The binder covers a largely helical surface of an acyl carrier protein from an unclassified Streptomyces, where exposed leucines and a valine lie among acidic side chains. The binder is a 91-residue minibinder that meets this patch with two helices, the loop between them and its N-terminal loop. All structures and binding effects here are computed, and none has been tested experimentally.

Target sequence: MYERLKAIMVDVLLLESGRVRPDATLEQAGVDSLTVVELSLVLSQHHGIEISDDELIELDTVADIAALMEQRTPPPASPADGRGGAVAAAPPQAQVRR

Starting binder, the first running best: SNFFNNSNGGILNEEEEERVKERILHRIRNFRELVRDGKLDEALVMKILEELFDDIMWFIARSPDPEDGMFLLEQYYEAEREAFEILKRRQ

Backbone model:
Amino acid sequence: MYERLKAIMVDVLLLESGRVRPDATLEQAGVDSLTVVELSLVLSQHHGIEISDDELIELDTVADIAALMEQRTPPPASPADGRGGAVAAAPPQAQVRR
Amino acid sequence: SNFFNNSNGGILNEEEEERVKERILHRIRNFRELVRDGKLDEALVMKILEELFDDIMWFIARSPDPEDGMFLLEQYYEAEREAFEILKRRQ
């Protein structure tokens, strides 16, 4: 799963190959808000893996993304929509990340 | 930002400068497409614009060619203007 993720990050999202490592933080790998949106769309549309940009943004490392992809990959076909009721605020505090 | 691995510190050499400039341009273009496609809400638009601006300022501080910095800013402000026009029409 990690090798598949690295191929997406480097070849589709055009991140630097040398910066994409399992232990790299998202910031160290060059992942910003635009990148997480693009990754979420690529995973959904081309790989059948449903991970939202909100979920991606909370992860620490590239390996954490690969682990979540593996958890969400068939079989089973798609994860259940596991949110509780509507108690979660749709927008978190819209904070700028550095 | 996406550029923190500049091993030279200080001023970018010609190859680094071109690579960083083209990456910023690519990200501006992708941002515009995502806005046009309705894939970004207002909070994300504002967050991405702030991150792009920070990256452009990082680049300007380290680019030996001030015309490249001016060009990136022009592309950025055009993208910002378009994004806010699109968001306004959707309200």

Is Phe4→Lys/Arg27→Ile an improvement over the running best, in which binder Phe4 grazes target Arg19 and binder Arg27 forms a salt bridge with target Asp32 while resting on target Leu34? No, it is predicted to be a large step backward. The mutant has no reliable pose. Losing the salt bridge is a plausible cause, though either edit could contribute.

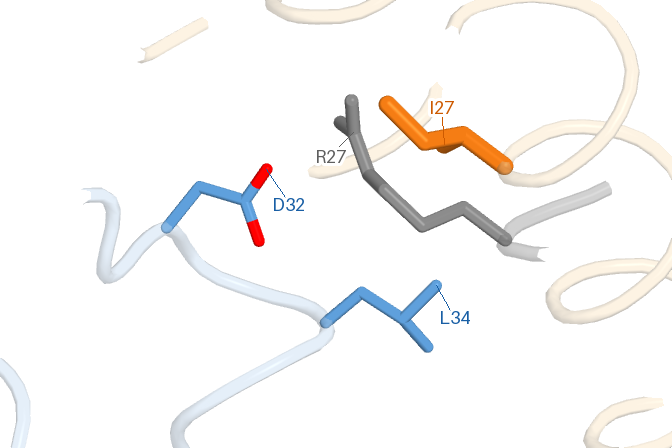
Arg27→Ile is shown with the old side chain gray, the new one orange, and target Asp32 and Leu34 blue. Throughout, dashed lines are the polar contacts of just the one model drawn; the text counts only contacts that most of the models share.

What does Phe4→Trp/Leu34→His do to the complex, given that binder Phe4 brushes target Arg19 and binder Leu34 skims target Leu34, Val37, Glu38 and Leu41? It weakens the modelled complex. Trp4 finds no steady partner, while His34 rests against target Glu38 and hydrogen-bonds to it. That bond may not repay placing a polar ring beside hydrophobic residues.

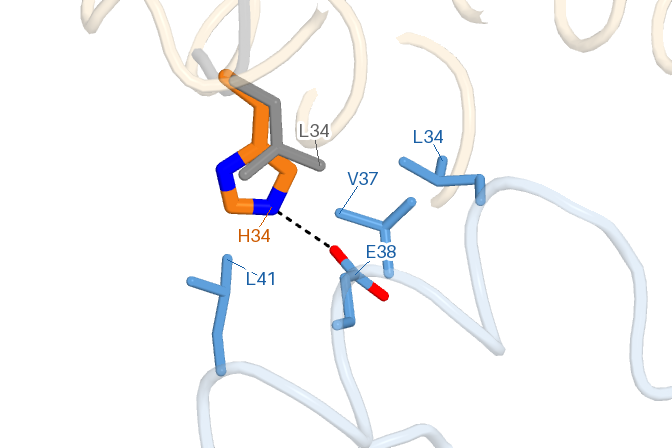
Leu34→His appears beside target Leu34, Val37, Glu38 and Leu41.

Is Phe31→Ile/Ile48→Leu a stronger or weaker binder than the running best, where Phe31 lightly touches target Leu34 and Ile48 packs against target Ser33 and Leu34? It is predicted to be much weaker, with no dependable docking. Both positions stay hydrophobic, so side-chain shape probably matters in one or both helices.

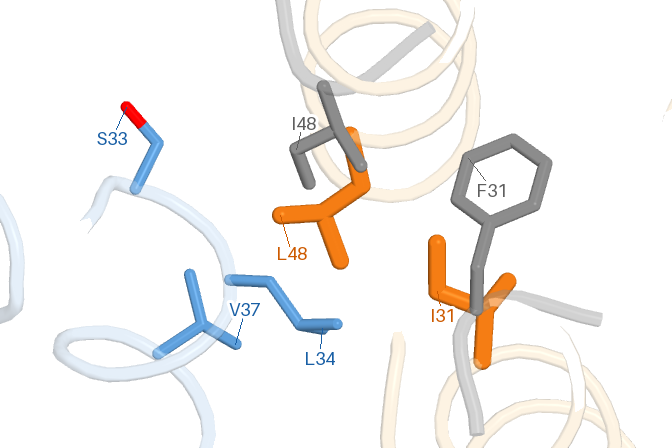
Phe31→Ile/Ile48→Leu is shown with target Ser33, Leu34 and Val37.

In the binder's second helix, Glu50 has no lasting target contact, while Glu51 hydrogen-bonds to the side chain and backbone of target Ser33, near target Asp32. Does Glu50→Ser/Glu51→Ala affect binding at all? Yes, predicted binding falls sharply, and the pose becomes uncertain. Those hydrogen bonds may be worth more than relief from the neighboring negative charge.

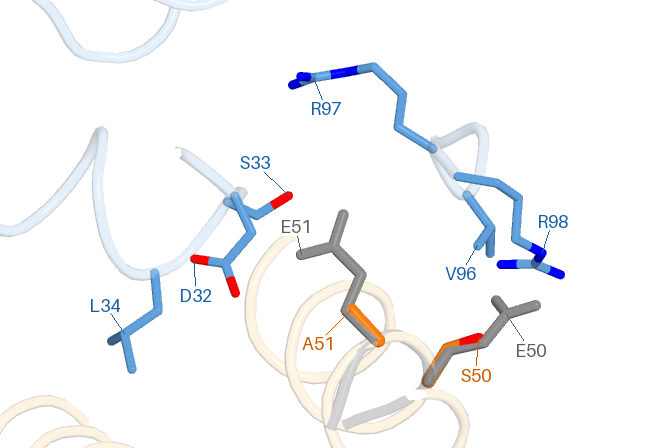
Glu50→Ser/Glu51→Ala is overlaid on the earlier pose near target Asp32, Ser33 and Leu34.

How does Phe31→His/Lys47→Trp affect binding strength, when the old residues only graze target Leu34 and Ser33, respectively? Computed strength drops greatly, and no convincing complex forms. Such faint contacts do not explain the loss, though the edits might disturb the binder's own helix packing.

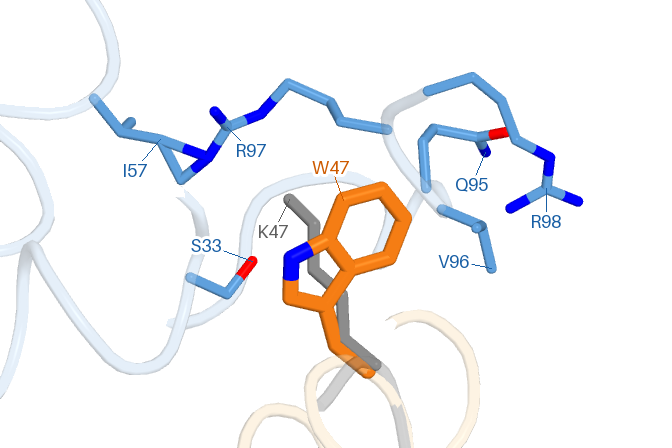
Lys47→Trp is overlaid on the earlier pose near target Ser33 and Ile57.

Does Arg23→Gln/Glu51→Leu improve on the running best, where Arg23 brushes target Leu14 and Glu51 hydrogen-bonds to target Ser33? No, the prediction is a major setback, with no settled pose. Leucine, like alanine, cannot supply glutamate's hydrogen bonds, which may be the shared problem.

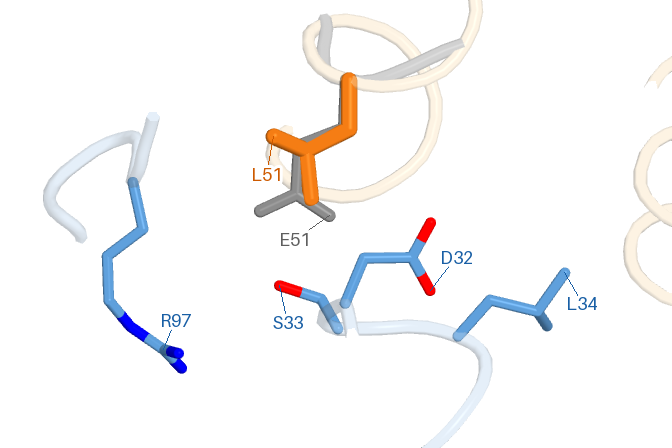
Glu51→Leu is placed on the earlier pose beside target Asp32, Ser33 and Leu34.

What does Arg27→His/Leu34→Ile do to the complex, replacing the partner of target Asp32 and a leucine that skims the surface around target Val37? It greatly weakens the modelled complex, leaving the binder's placement unclear. Histidine is shorter than arginine and mostly uncharged, so it probably cannot maintain the salt bridge.

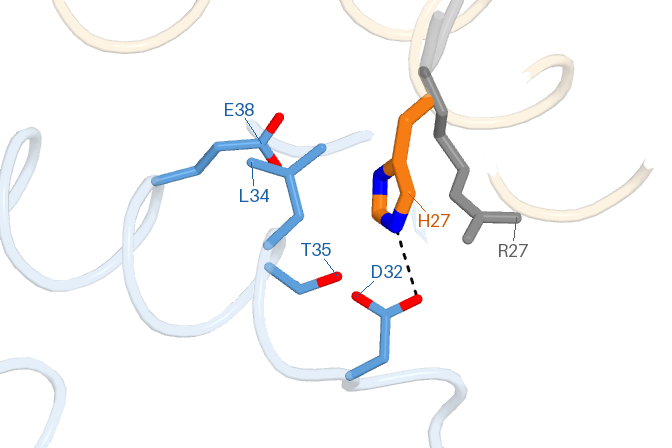
Arg27→His appears with target Asp32, Leu34, Thr35 and Glu38.

In the binder's N-terminal loop, Asn2 makes a backbone hydrogen bond to target Arg19, rests on target Gly30 and hydrogen-bonds to target Asp32; Ile56, in its second helix, has no steady target contact. Is Asn2→Met/Ile56→Val stronger or weaker? It is predicted to be stronger and becomes the running best. Met2 only grazes target Arg19, and Val56 stays off the interface. Binder Glu51 gains packing against target Asp32 and a hydrogen bond to the backbone of target Leu34, while binder Asn30 loses its packing against target Glu38. Better seating of Glu51 may explain the gain, but neither edit can be credited alone.

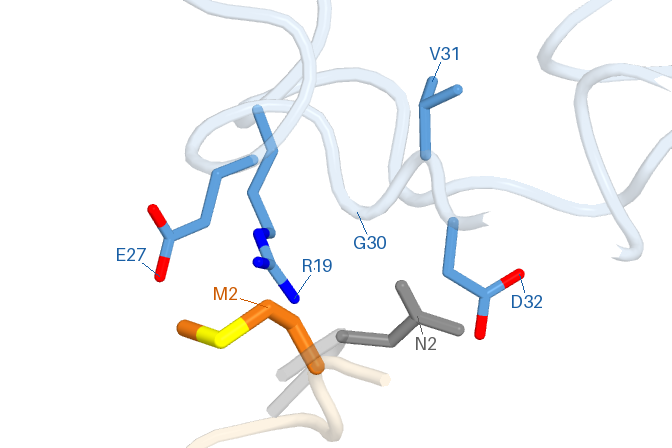
Asn2→Met is shown with target Arg19, Glu27, Gly30 and Asp32.

Does Phe31→Tyr/Glu51→Val change binding, given Phe31's place at the interface edge and Glu51's hydrogen bonds to target Ser33 and Leu34? Yes, expected binding is far weaker, and no trustworthy pose emerges. Valine's side chain cannot accept hydrogen bonds, again suggesting that this site needs a polar partner.

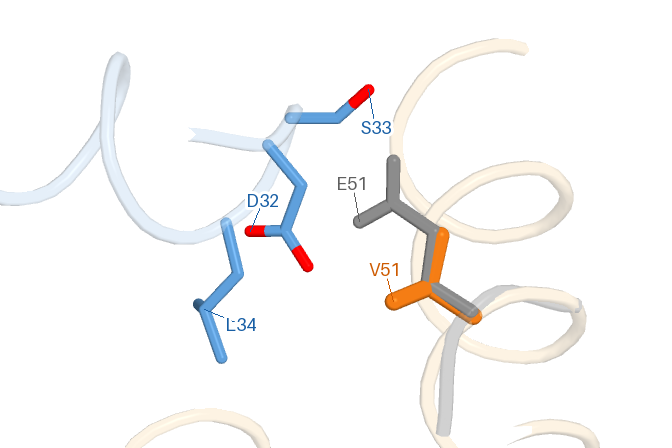
Glu51→Val is overlaid on the earlier pose beside target Asp32, Ser33 and Leu34.

What is the impact of Ser1→Ile/Leu40→Ala, where Ser1 brushes target Asp32 and Leu40, between the binder's helices, lies against target Val37? Predicted binding strength decreases. Ile1 still only brushes target Asp32, and Ala40 loses contact, although binder Asn30 regains packing against target Glu38. Alanine is probably too short to cover target Val37.

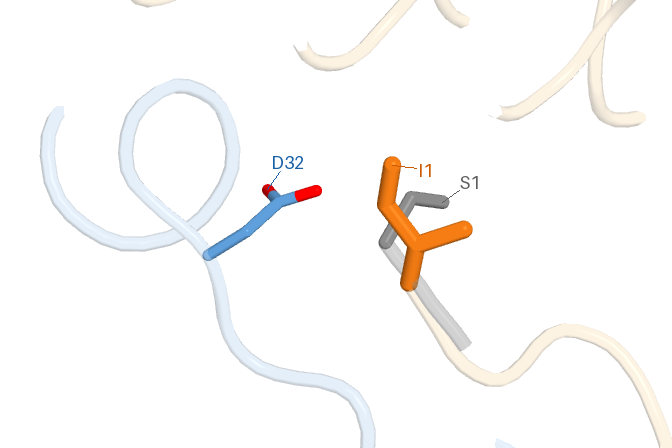
Ser1→Ile appears beside target Asp32.

Is Arg23→Phe/Leu34→Arg an improvement, now that Arg23 hydrogen-bonds to the backbone of target Leu14 and binder Leu34 sits against target Val37? No, it is a large predicted step backward. Phe23 rests on target Leu14, and Arg34 lies across target Val37, Glu38 and Leu41, forming a salt bridge with the glutamate. Binder Asn30 trades its hydrogen bond to that glutamate for packing, so the arginine may be competing with an existing interaction.

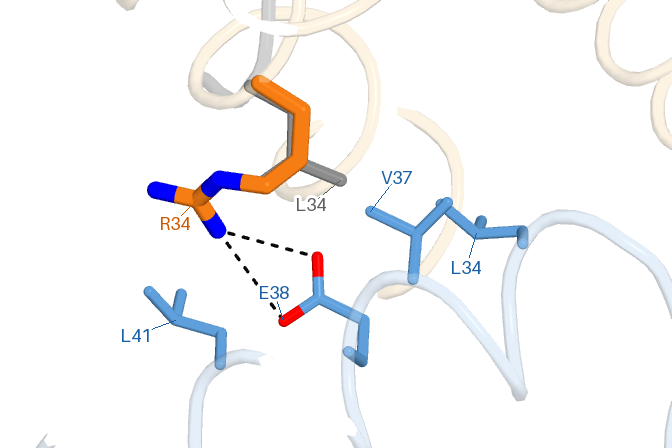
Leu34→Arg is shown with target Leu34, Val37, Glu38 and Leu41.

What does Asn6→Met/Arg23→Val do to the complex, replacing a loop residue with no steady target partner and the arginine bonded to target Leu14's backbone? It strengthens the modelled complex, and both edits join the running best. The pose shifts, with Met6 against target Glu16 and Arg19 and Val23 against target Leu14. Binder Met2 now reaches target Leu15, while binder Phe4 meets target Glu27 and makes a backbone hydrogen bond to target Arg19. The pair probably helps by letting the N-terminal loop lie along the target.

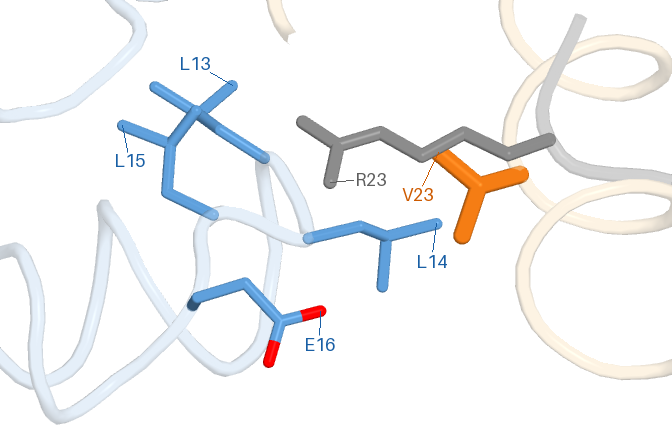
Arg23→Val appears with target Leu13, Leu14, Leu15 and Glu16.

Is Arg27→Phe/Leu44→Phe stronger or weaker than the running best, where Arg27 pairs with target Asp32 and Leu44 covers target Val37? It is much weaker by prediction and lacks a reliable pose. Phenylalanine cannot replace the charge at position 27, and a ring at 44 may crowd the interface.

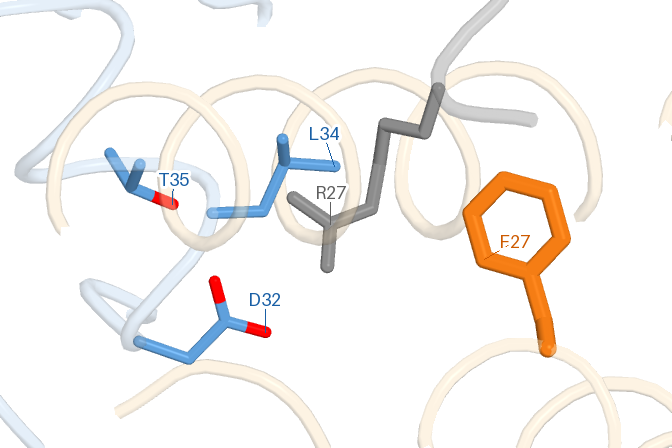
Arg27→Phe is placed on the earlier pose near target Asp32, Leu34 and Thr35.

Does Arg19→Gln/Leu40→Phe matter, given binder Arg19's salt bridge with target Glu16 and Leu40's contact with target Val37? Yes, it greatly weakens predicted binding. Phe40 still covers target Val37, and new packing appears at target Leu41 and Ser33. However, Gln19 has no steady partner, binder Met2 and Phe4 lose backbone hydrogen bonds, and Phe4 leaves target Glu27. The salt bridge may help hold that end of the interface together.

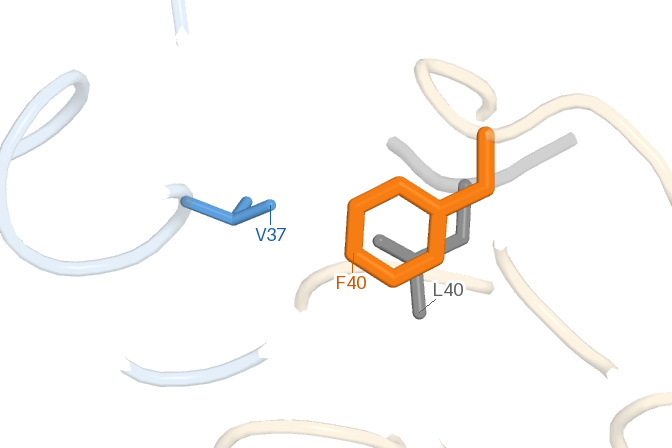
Leu40→Phe is shown beside target Val37.

How does Leu44→Ala/Glu51→Asp affect binding, shortening one side chain that covers target Val37 and another that hydrogen-bonds to target Ser33 and Leu34? Computed strength falls steeply, with no clear docking arrangement. Aspartate keeps the charge, so lost reach at either position is a likely cause.

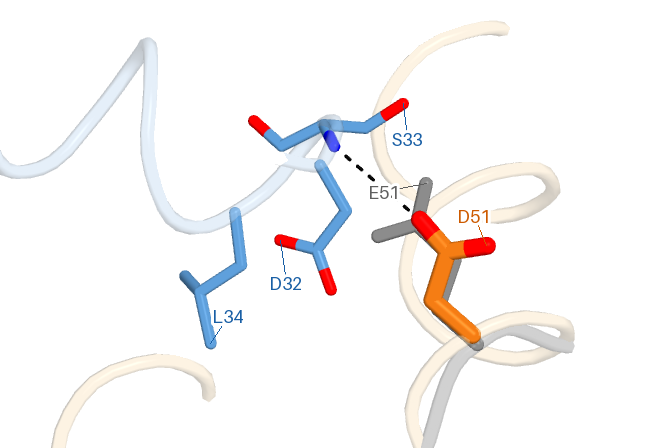
Glu51→Asp appears with target Asp32, Ser33 and Leu34.

Is Arg19→Thr/Leu44→Ile an improvement, replacing the binder's partners for target Glu16 and Val37? No, it is predicted to be far worse. Thr19 makes no lasting contact, and Ile44 only skims target Val37 and Asp53. Binder Met2 and Phe4 again lose backbone hydrogen bonds, and Met2 leaves target Leu15. Both the missing salt bridge and looser packing may contribute.

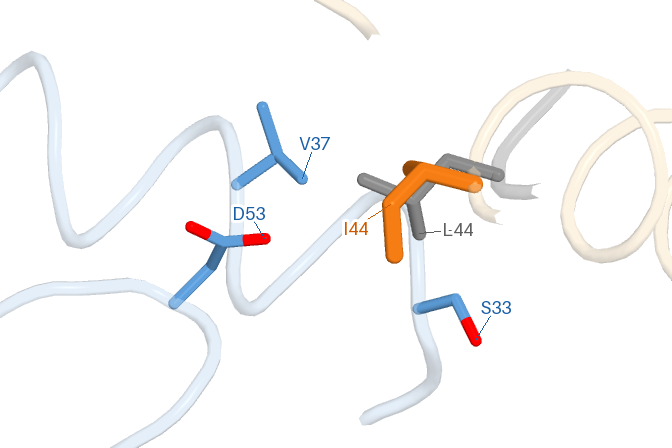
Leu44→Ile is shown with target Ser33, Val37 and Asp53.

Binder Met2 rests on target Leu15 and makes backbone hydrogen bonds to target Arg19 and Asp32, while binder Leu34 touches target Val37. What does Met2→Phe/Leu34→Glu do to the complex? It severely weakens the predicted complex, leaving no dependable pose. The new glutamate may be repelled by target Glu38, and the rigid ring may fit less well than flexible methionine.

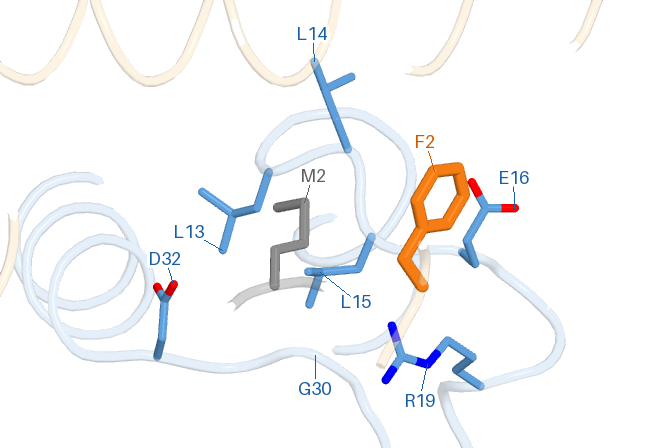
Met2→Phe is overlaid on the earlier pose near target Leu15, Arg19 and Asp32.

Which design is best overall? It is the one carrying Asn2→Met/Asn6→Met/Arg23→Val/Ile56→Val, which has a confidently modelled interface and is predicted to bind far better than the start.

Final sequence: SMFFNMSNGGILNEEEEERVKEVILHRIRNFRELVRDGKLDEALVMKILEELFDDVMWFIARSPDPEDGMFLLEQYYEAEREAFEILKRRQ

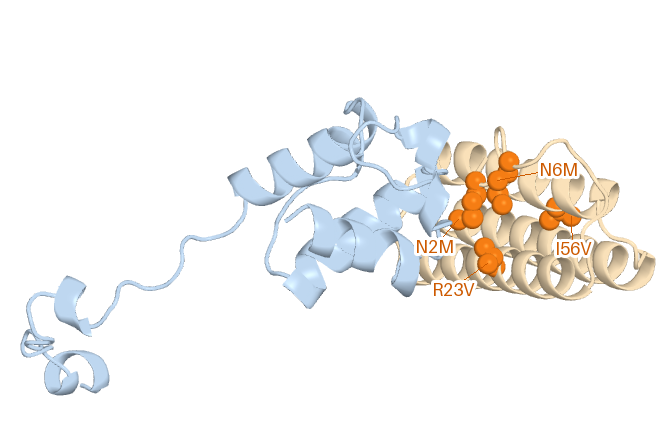
The whole final complex shows the target pale blue, the binder pale orange, and side chains that differ from the start as orange spheres.

What does this target want from a binder? The predictions favor arginines at binder positions 19 and 27 to pair with target Glu16 and Asp32, and glutamate at 51 to hydrogen-bond with target Ser33 and Leu34 despite the nearby negative charge. Around these they favor closely fitting aliphatic side chains: binder Leu34, Leu40 and Leu44 on target Val37, and binder Ile48 on target Ser33 and Leu34. The favored design also sets Val23 and His26 against target Leu14, bonds Asn30 to target Glu38, and lays Met2, Phe4 and Met6 around target Arg19.

The predictions argue against removing either salt bridge, replacing binder Glu51, reshaping the aliphatic contacts, or putting polar or charged residues at binder position 34, even where they add contacts. Because every mutant carries paired edits, these preferences for individual positions remain inferences.